The binder covers a long, mostly helical surface of its target, an ArnR1-like winged helix-turn-helix domain-containing protein from Metallosphaera tengchongensis. Aromatic and aliphatic side chains run along this surface, bordered by charged and polar ones.

The target's sequence is: MGQQKRNDIEIKVKLLESCKEGIKRTRLMYLSNLSYRTFCKYVDFLIDSGFITYEEKEYRITKKGQQYLRSAKEYLELKEKLKKLREEVS

The starting design, a 76-residue minibinder, is: DPKRRLIRTIIDILIDIADRIIDRITDDFARYLERRGGLSRRERHRLVDELEFELINQFVAEIGEVERFLKRLLFN

This is the structural model for those sequences.
Amino acid sequence: MGQQKRNDIEIKVKLLESCKEGIKRTRLMYLSNLSYRTFCKYVDFLIDSGFITYEEKEYRITKKGQQYLRSAKEYLELKEKLKKLREEVS
Amino acid sequence: DPKRRLIRTIIDILIDIADRIIDRITDDFARYLERRGGLSRRERHRLVDELEFELINQFVAEIGEVERFLKRLLFN
Repeated sequence: MGQQKRNDIEIKVKLLESCKEGIKRTRLMYLSNLSYRTFCKYVDFLIDSGFITYEEKEYRITKKGQQYLRSAKEYLELKEKLKKLREEVS
Repeated sequence: DPKRRLIRTIIDILIDIADRIIDRITDDFARYLERRGGLSRRERHRLVDELEFELINQFVAEIGEVERFLKRLLFN
């Protein structure tokens, strides 16, 4: 449950970062390192949520997607900061 | 050192709970929307992701404040 949501956020971040300057489907799937079925699931979710668009055979991040990407990266970075602090007090 | 042990415990709880709360709330909301009916898959996905987005923003704010507080406790 918690591990699943963590993985989901990380996958979304990786996909959104790859879509910053437009990217064709085959290359995005390759960079994602996901199975075809899993890739399609996440891309459909990102399109449905308005985080990316698919136009002229390219996926492109939207302004809404960029806002999510920034927040999600901050969340992941903050968890990493806590892990480092935890090691410092060990 | 009891203070260091307390800080480690708080961090362990915080990391574990943040992901679980986000997962639990978004999953329960998704199930509620499916049971309620009346929305397309696209609309349900959008609402679930908007809730997740808001939860992420809230946790970034709150965990950031807790991290700063823990550093003050540790380093005075």

The binder's first helix lies against the target's C-terminal helix, while its second runs from the target's Phe45, past Tyr68 and Tyr75, to Val89. All structures and outcomes here come from a predictive model rather than measurement, and real binding may differ. Each variant is built on, and compared with, the best design so far, called the incumbent.

What happens when the binder takes Leu14Trp and Phe53Leu together?

The pair is predicted to be tolerated, and the starting design remains the incumbent. On the first helix, Leu14 rests against the target's Leu82, whereas tryptophan finds no consistent partner. On the second, Phe53 lies across the target's Gln67, Tyr68 and Ser71, and leucine keeps Gln67 and Tyr68. An aromatic ring thus seems dispensable at position 53, although the paired mutations could mask each other's effects.

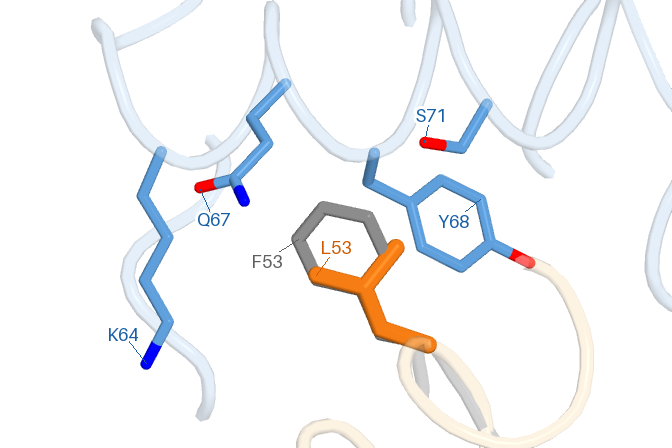
Phe53Leu beside the target's Lys64, Gln67, Tyr68 and Ser71, with the old side chain gray, the new one orange and target residues blue. Throughout, dashed lines are the polar contacts of just the one model drawn; the description keeps to bonds found in a majority of the models.

How does the design respond to Ile11Ser?

This mutation is predicted to be severely damaging and is dropped. Ile11, on the binder's first helix, nestles among the target's Leu82, Leu85 and Arg86. With serine, the model cannot place the binder with confidence, so there are no new contacts to read. A small hydroxyl side chain probably leaves this largely nonpolar patch uncovered.

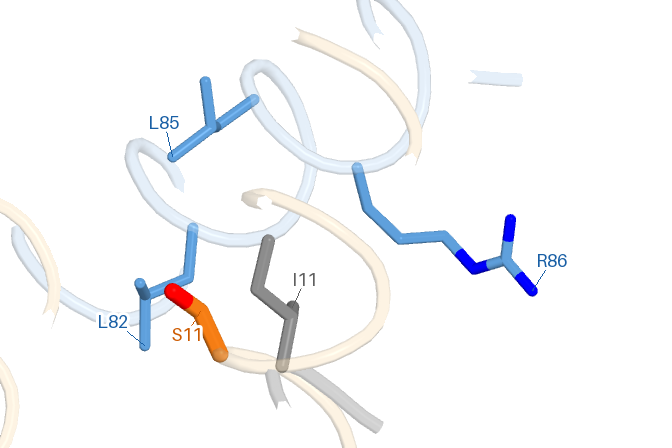
Ile11Ser, overlaid on the earlier design's pose, with the target's Leu82, Leu85 and Arg86.

What does Phe53Asn do?

It is predicted to be damaging, so the incumbent stands. Asparagine still touches the target's Tyr68 and forms a hydrogen bond to Ser71, but it no longer reaches Gln67. The binder's neighboring Glu52 also loses its hydrogen bond to Tyr68. The new polar contact apparently cannot replace the broader coverage that phenylalanine or leucine provides.

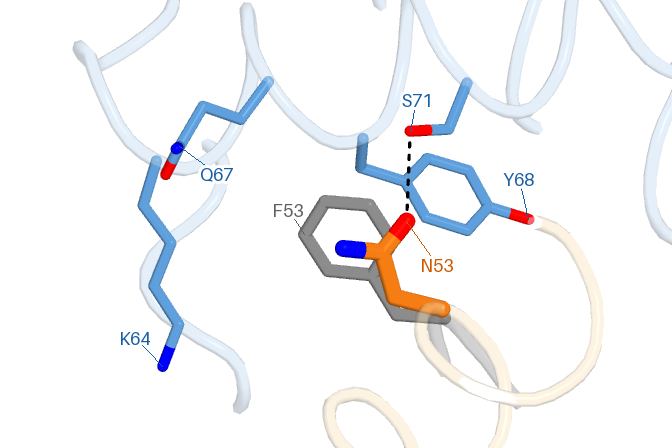
Phe53Asn with the target's Lys64, Gln67, Tyr68 and Ser71.

How do Arg46Glu and Glu52Phe fare in combination?

The combination is predicted to be damaging, and neither mutation is kept. Both lie on the binder's second helix. Arg46 only grazes the target, as does its replacement, which puts an acid near the target's Asp48. Glu52 forms salt bridges with the target's Lys5 and Lys12 and a hydrogen bond with Tyr68, all of which phenylalanine trades for nonpolar contact with Ile9 and Tyr68. Leaving those lysines without Glu52 is a plausible cost, but the blame cannot be assigned to either mutation alone.

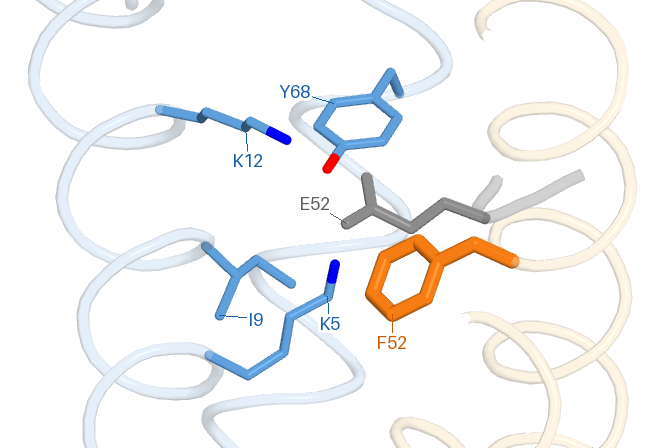
Glu52Phe with the target's Lys5, Ile9, Lys12 and Tyr68.

What comes of His45Arg?

The mutation is predicted to be damaging and is set aside. The binder's His45 sits against the target's Phe45 and Asp48, hydrogen bonding to Asp48 and, through backbone, to Ser49. Arginine might seem a natural partner for an aspartate, yet here it merely brushes Phe45 and Asp48. In this setting the longer side chain appears unable to settle where histidine does.

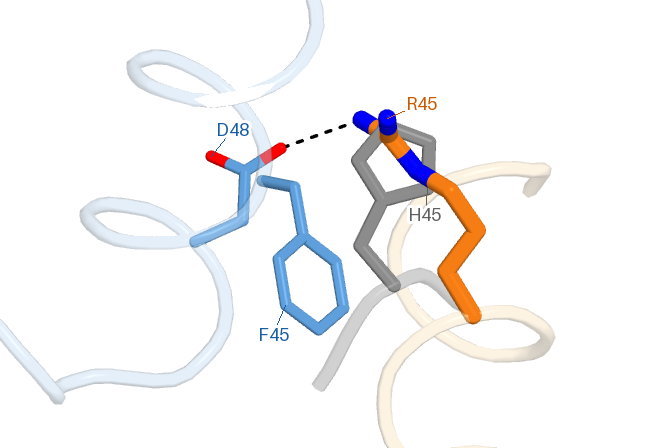
His45Arg with the target's Phe45 and Asp48.

And what of Phe53His?

Histidine is predicted to be tolerated, with no change of incumbent. Its ring keeps phenylalanine's contacts with the target's Gln67 and Tyr68 and makes a hydrogen bond to Ser71. Asparagine makes that bond too, so polarity alone is unlikely to explain its poorer result. What the tolerated residues at binder position 53 share is enough reach to cover Gln67 as well as Tyr68.

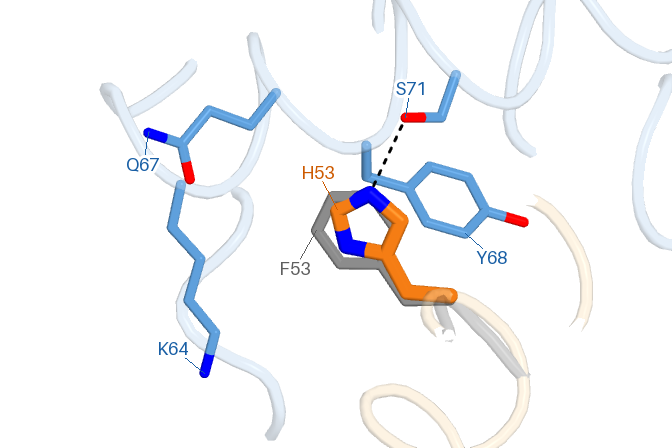
Phe53His with the target's Lys64, Gln67, Tyr68 and Ser71.

What is the effect of Asp49Ala?

It is predicted to be advantageous, and this variant becomes the incumbent. The binder's Asp49, on the second helix, makes a salt bridge to the target's Lys12 and a hydrogen bond to Ser49, but it also presses against Phe45 and Phe51. Alanine gives up the polar bonds and keeps contact with both rings. Nearby, the binder's Val48 now meets the target's Phe45, and its Arg41 meets Asp44. Burying a carboxylate beside aromatic rings probably costs more in lost hydration than its bonds repay, while a methyl group suits the spot and favors a helix.

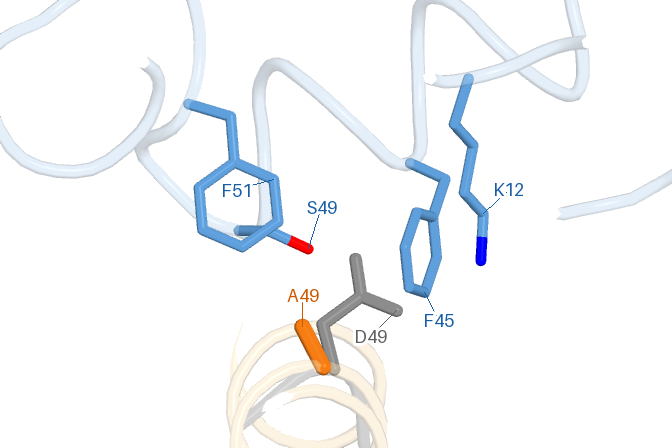
Asp49Ala with the target's Lys12, Phe45, Ser49 and Phe51.

How does His45Arg behave with Ala49 in place?

This time it is predicted to be tolerated, though it is not adopted. Arginine now lies against the target's Phe45 and Asp48, replacing histidine's hydrogen bond to Asp48 with a salt bridge. Possibly offsetting this, the binder's Arg41 loses the target's Asp44, and its Val48 loses Phe45. The same mutation can fare differently once a residue one helical turn away has changed.

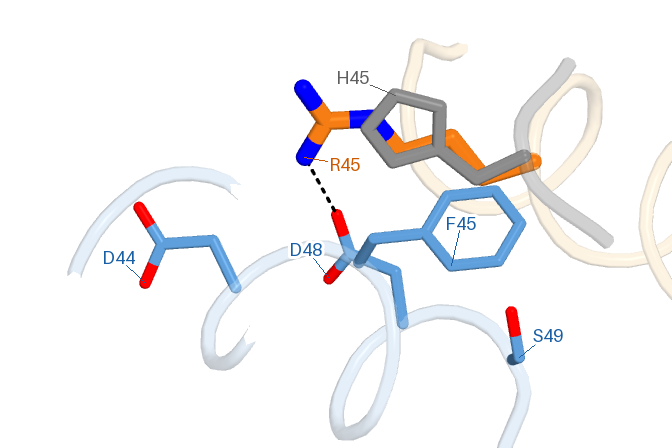
His45Arg with the target's Asp44, Phe45, Asp48 and Ser49.

Does Val48Thr make a difference?

It is predicted to be neutral, leaving the incumbent in place. Threonine has nearly the shape of valine, and at binder position 48 either one touches the target's Phe45. Exchanging a methyl for a hydroxyl seems to matter little when that contact survives.

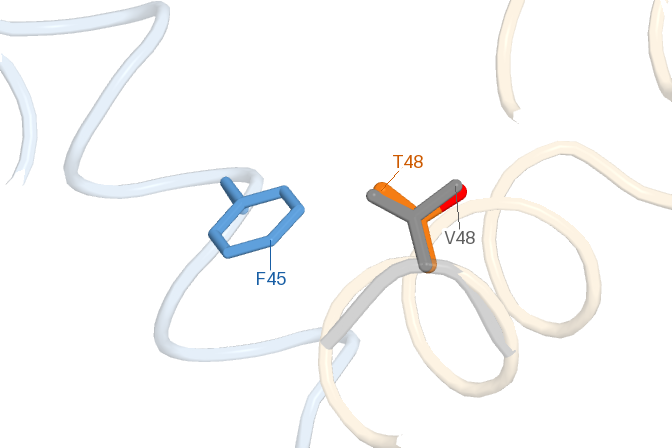
Val48Thr with the target's Phe45.

What if Asp12Ser is paired with Ala49Ser?

Together they are predicted to be tolerated, and the incumbent keeps Asp12 and Ala49. On the binder's first helix, Ser12 replaces a salt bridge to the target's Arg86 with a hydrogen bond. The binder's Ser49 stays against the target's Phe45 and Phe51 and adds a hydrogen bond to the target's own Ser49. This suggests that the site accepts a small, uncharged residue even when it is polar.

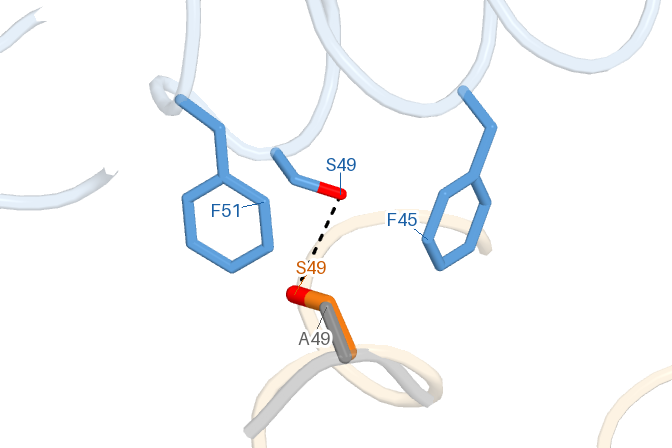
Ala49Ser with the target's Phe45, Ser49 and Phe51.

Where does Ile56Gly leave the design?

The mutation is predicted to be severely damaging and is discarded. Ile56, midway along the binder's second helix, fills the space between the target's Ile9, Tyr68, Ser71 and Tyr75. With glycine there, no reliable arrangement of the complex emerges. Removing the side chain likely opens a cavity at the center of the interface, and glycine may also loosen the helix.

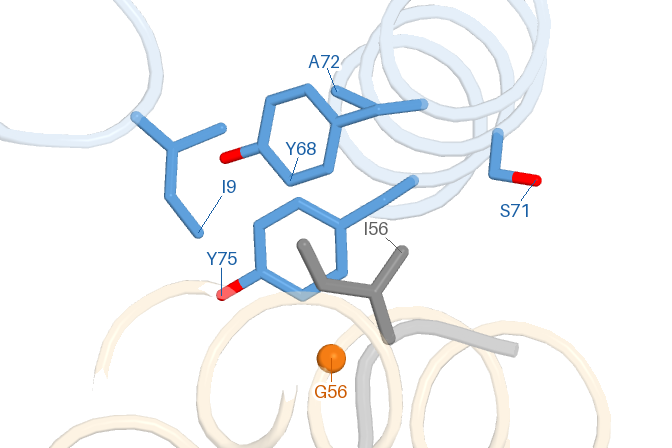
Ile56Gly, overlaid on the earlier design's pose, with the target's Ile9, Tyr68, Ser71, Ala72 and Tyr75.

What follows from Asp27Pro with His45Lys?

The prediction is that they are tolerated, and neither is carried forward. Binder position 27, on the first helix, has no lasting contact with the target as either residue. Lys45 still lies on the target's Phe45 and Asp48 but lacks histidine's hydrogen bond. As with arginine, the binder's Arg41 and Val48 lose their packing against the target, so a long basic side chain seems to rearrange this region without net benefit.

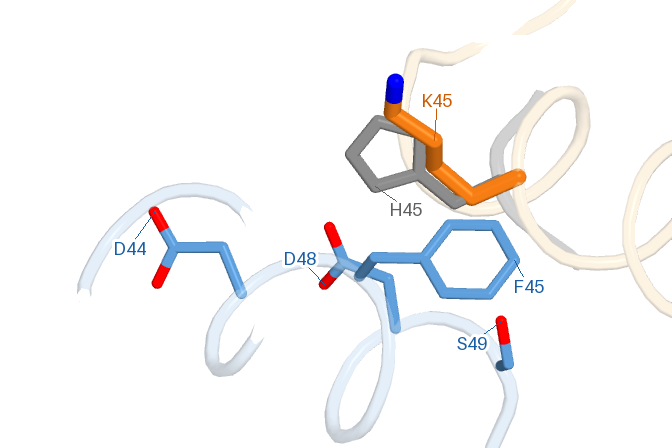
His45Lys with the target's Asp44, Phe45, Asp48 and Ser49.

How do Ile7Val and Leu14Val work out together?

The pair is predicted to be advantageous, and both join Ala49 in a new incumbent. On the binder's first helix, Ile7 rests on the target's Val89 and Leu14 on Leu82, whereas the shorter valines hardly reach those partners. The target's Leu85 also exchanges contact with the binder's Lys71 for contact with its Leu74. These shifts do not explain the gain, and neither mutation can be credited separately.

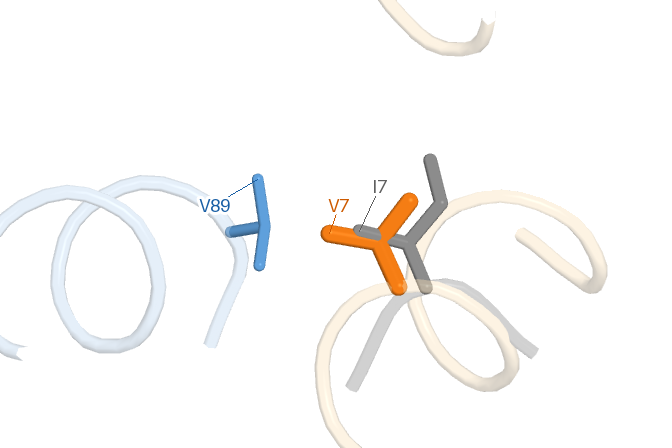
Ile7Val with the target's Val89.

What do Asp23Glu and Val60Ile bring?

They are predicted to be tolerated, without displacing the incumbent. Asp23, on the binder's first helix, has no stable partner by this stage, and glutamate only skims the target's Gln4. Val60, on the second helix, touches the target's Glu74, Tyr75 and Leu78, and isoleucine extends that contact to Ser71.

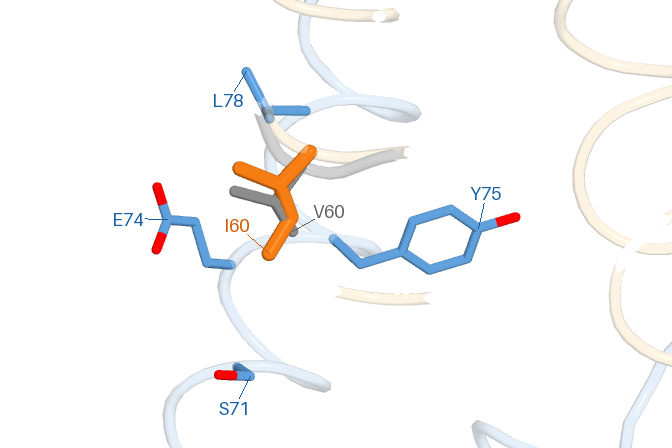
Val60Ile with the target's Ser71, Glu74, Tyr75 and Leu78.

What does Val60Ile do on its own?

Alone it is predicted to be neutral, and valine stays. The binder's Ile60 again adds the target's Ser71 to its neighbors. There is evidently room for the extra carbon, but valine may already cover the nonpolar surface that matters.

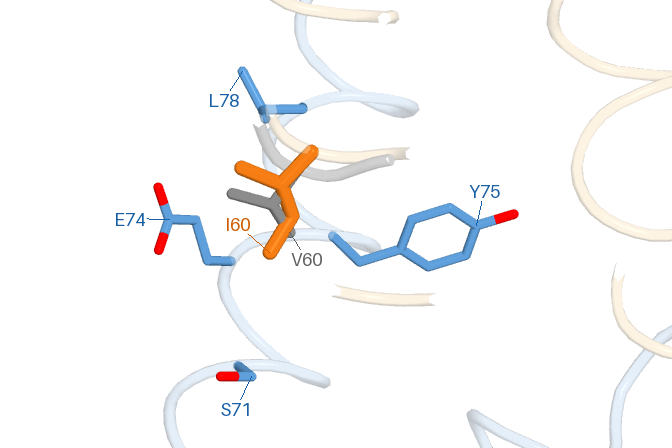
Val60Ile as a single mutation, with the target's Ser71, Glu74, Tyr75 and Leu78.

And when Asp12Ser accompanies Val60Ile?

This variant is also predicted to be tolerated, so the incumbent holds. The binder's Ile60 makes the same contacts as before, and its Ser12 hydrogen bonds to the target's Arg86. The salt bridge is lost, but the binder's Arg8 no longer sits close to the like-charged Arg86, which may compensate.

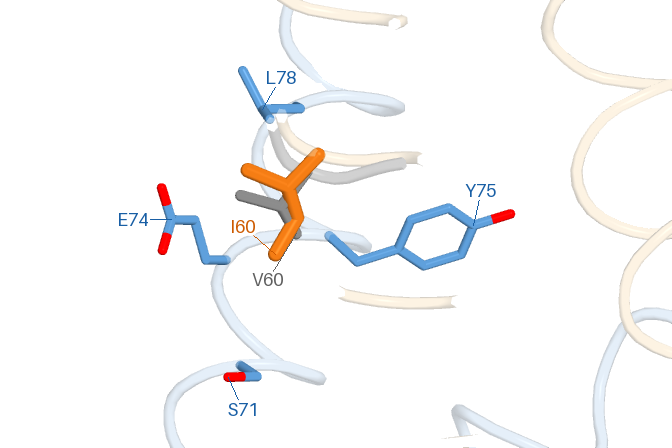
Val60Ile with the target's Ser71, Glu74, Tyr75 and Leu78.

How is Leu74Thr received?

It is predicted to be tolerated and is not retained. Near the end of the binder's second helix, Leu74 touches the target's Leu85 and Val89. Threonine keeps only Val89, which the binder's Val7 now also meets. This edge of the interface appears more forgiving than the position held by Ile11.

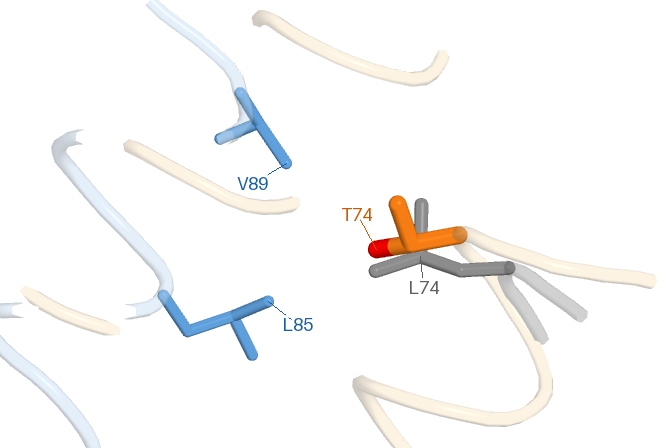
Leu74Thr with the target's Leu85 and Val89.

What results from combining Asp12Ser with Phe59Gly?

Both together are predicted to be tolerated, and the incumbent is unchanged. The binder's Ser12 once more hydrogen bonds to the target's Arg86. Phe59, on the second helix, leans on the target's Tyr75, a contact that glycine all but removes. Other binder residues also surround Tyr75, which may be why this ring can be spared. Since glycine is accepted here, its effect at position 56 more likely reflects lost packing than helix flexibility alone.

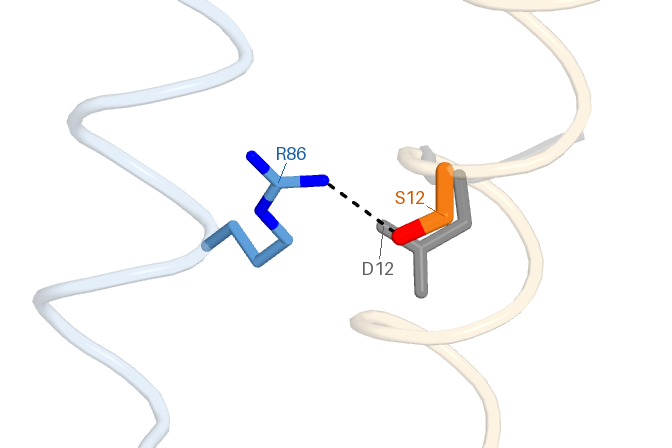
Asp12Ser with the target's Arg86.

What about Thr26Val with Gly64Arg?

The predicted effect is neutral, and neither mutation is kept. Binder position 26, on the first helix, makes no persistent target contact before or after. On the second helix, Gly64 is only just within reach of the target's Leu78, while arginine lies along Leu78 and Glu74 and forms a salt bridge with Glu74. Such a bridge at the rim probably competes with water and so adds little.

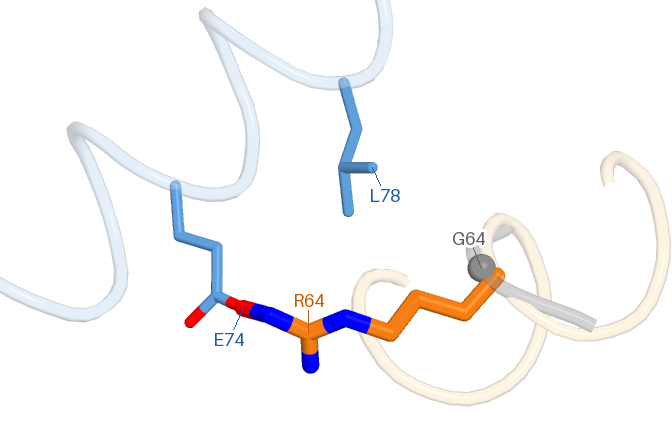
Gly64Arg with the target's Glu74 and Leu78.

The best design overall carries Ile7Val, Leu14Val and Asp49Ala. It is predicted to be far better than the starting design, and its interface is modelled with confidence.

Its sequence is: DPKRRLVRTIIDIVIDIADRIIDRITDDFARYLERRGGLSRRERHRLVAELEFELINQFVAEIGEVERFLKRLLFN

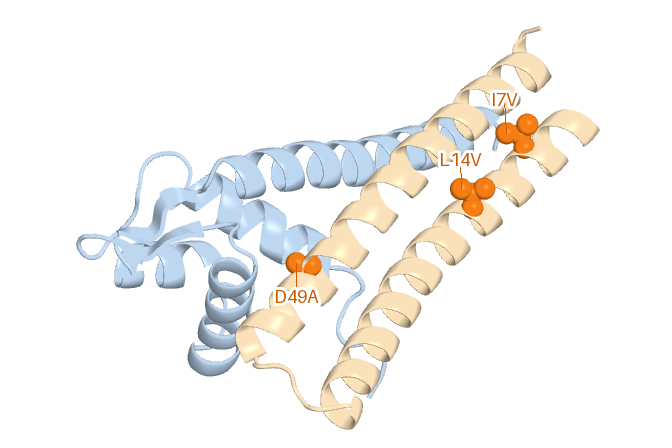
The whole final complex, with the target pale blue, the binder pale orange and side chains that differ from the start shown as orange spheres.

So what does this target want from a binder?

The predictions favor substantial hydrophobic side chains at binder position 11, against the target's Leu82, Leu85 and Arg86, and at position 56, between its Ile9, Tyr68, Ser71 and Tyr75. Isoleucine serves at both. Binder position 53 should span the target's Gln67 and Tyr68, as phenylalanine, histidine and leucine do. Binder position 49, facing the target's Phe45 and Phe51, favors something small and uncharged. The valines at binder positions 7 and 14 are favored as a pair. Histidine at 45 suits the target's Phe45 and Asp48, and Glu52, which pairs with the target's Lys12, is worth keeping along with Arg46.

Binder positions 12, 48, 59, 60, 64 and 74 accept the substitutions tried, and added contacts there bring no clear predicted gain. The model argues against stripping bulk from positions 11 and 56, shortening position 53 to asparagine, and placing a carboxylate against the target's phenylalanines, even when it comes with a salt bridge.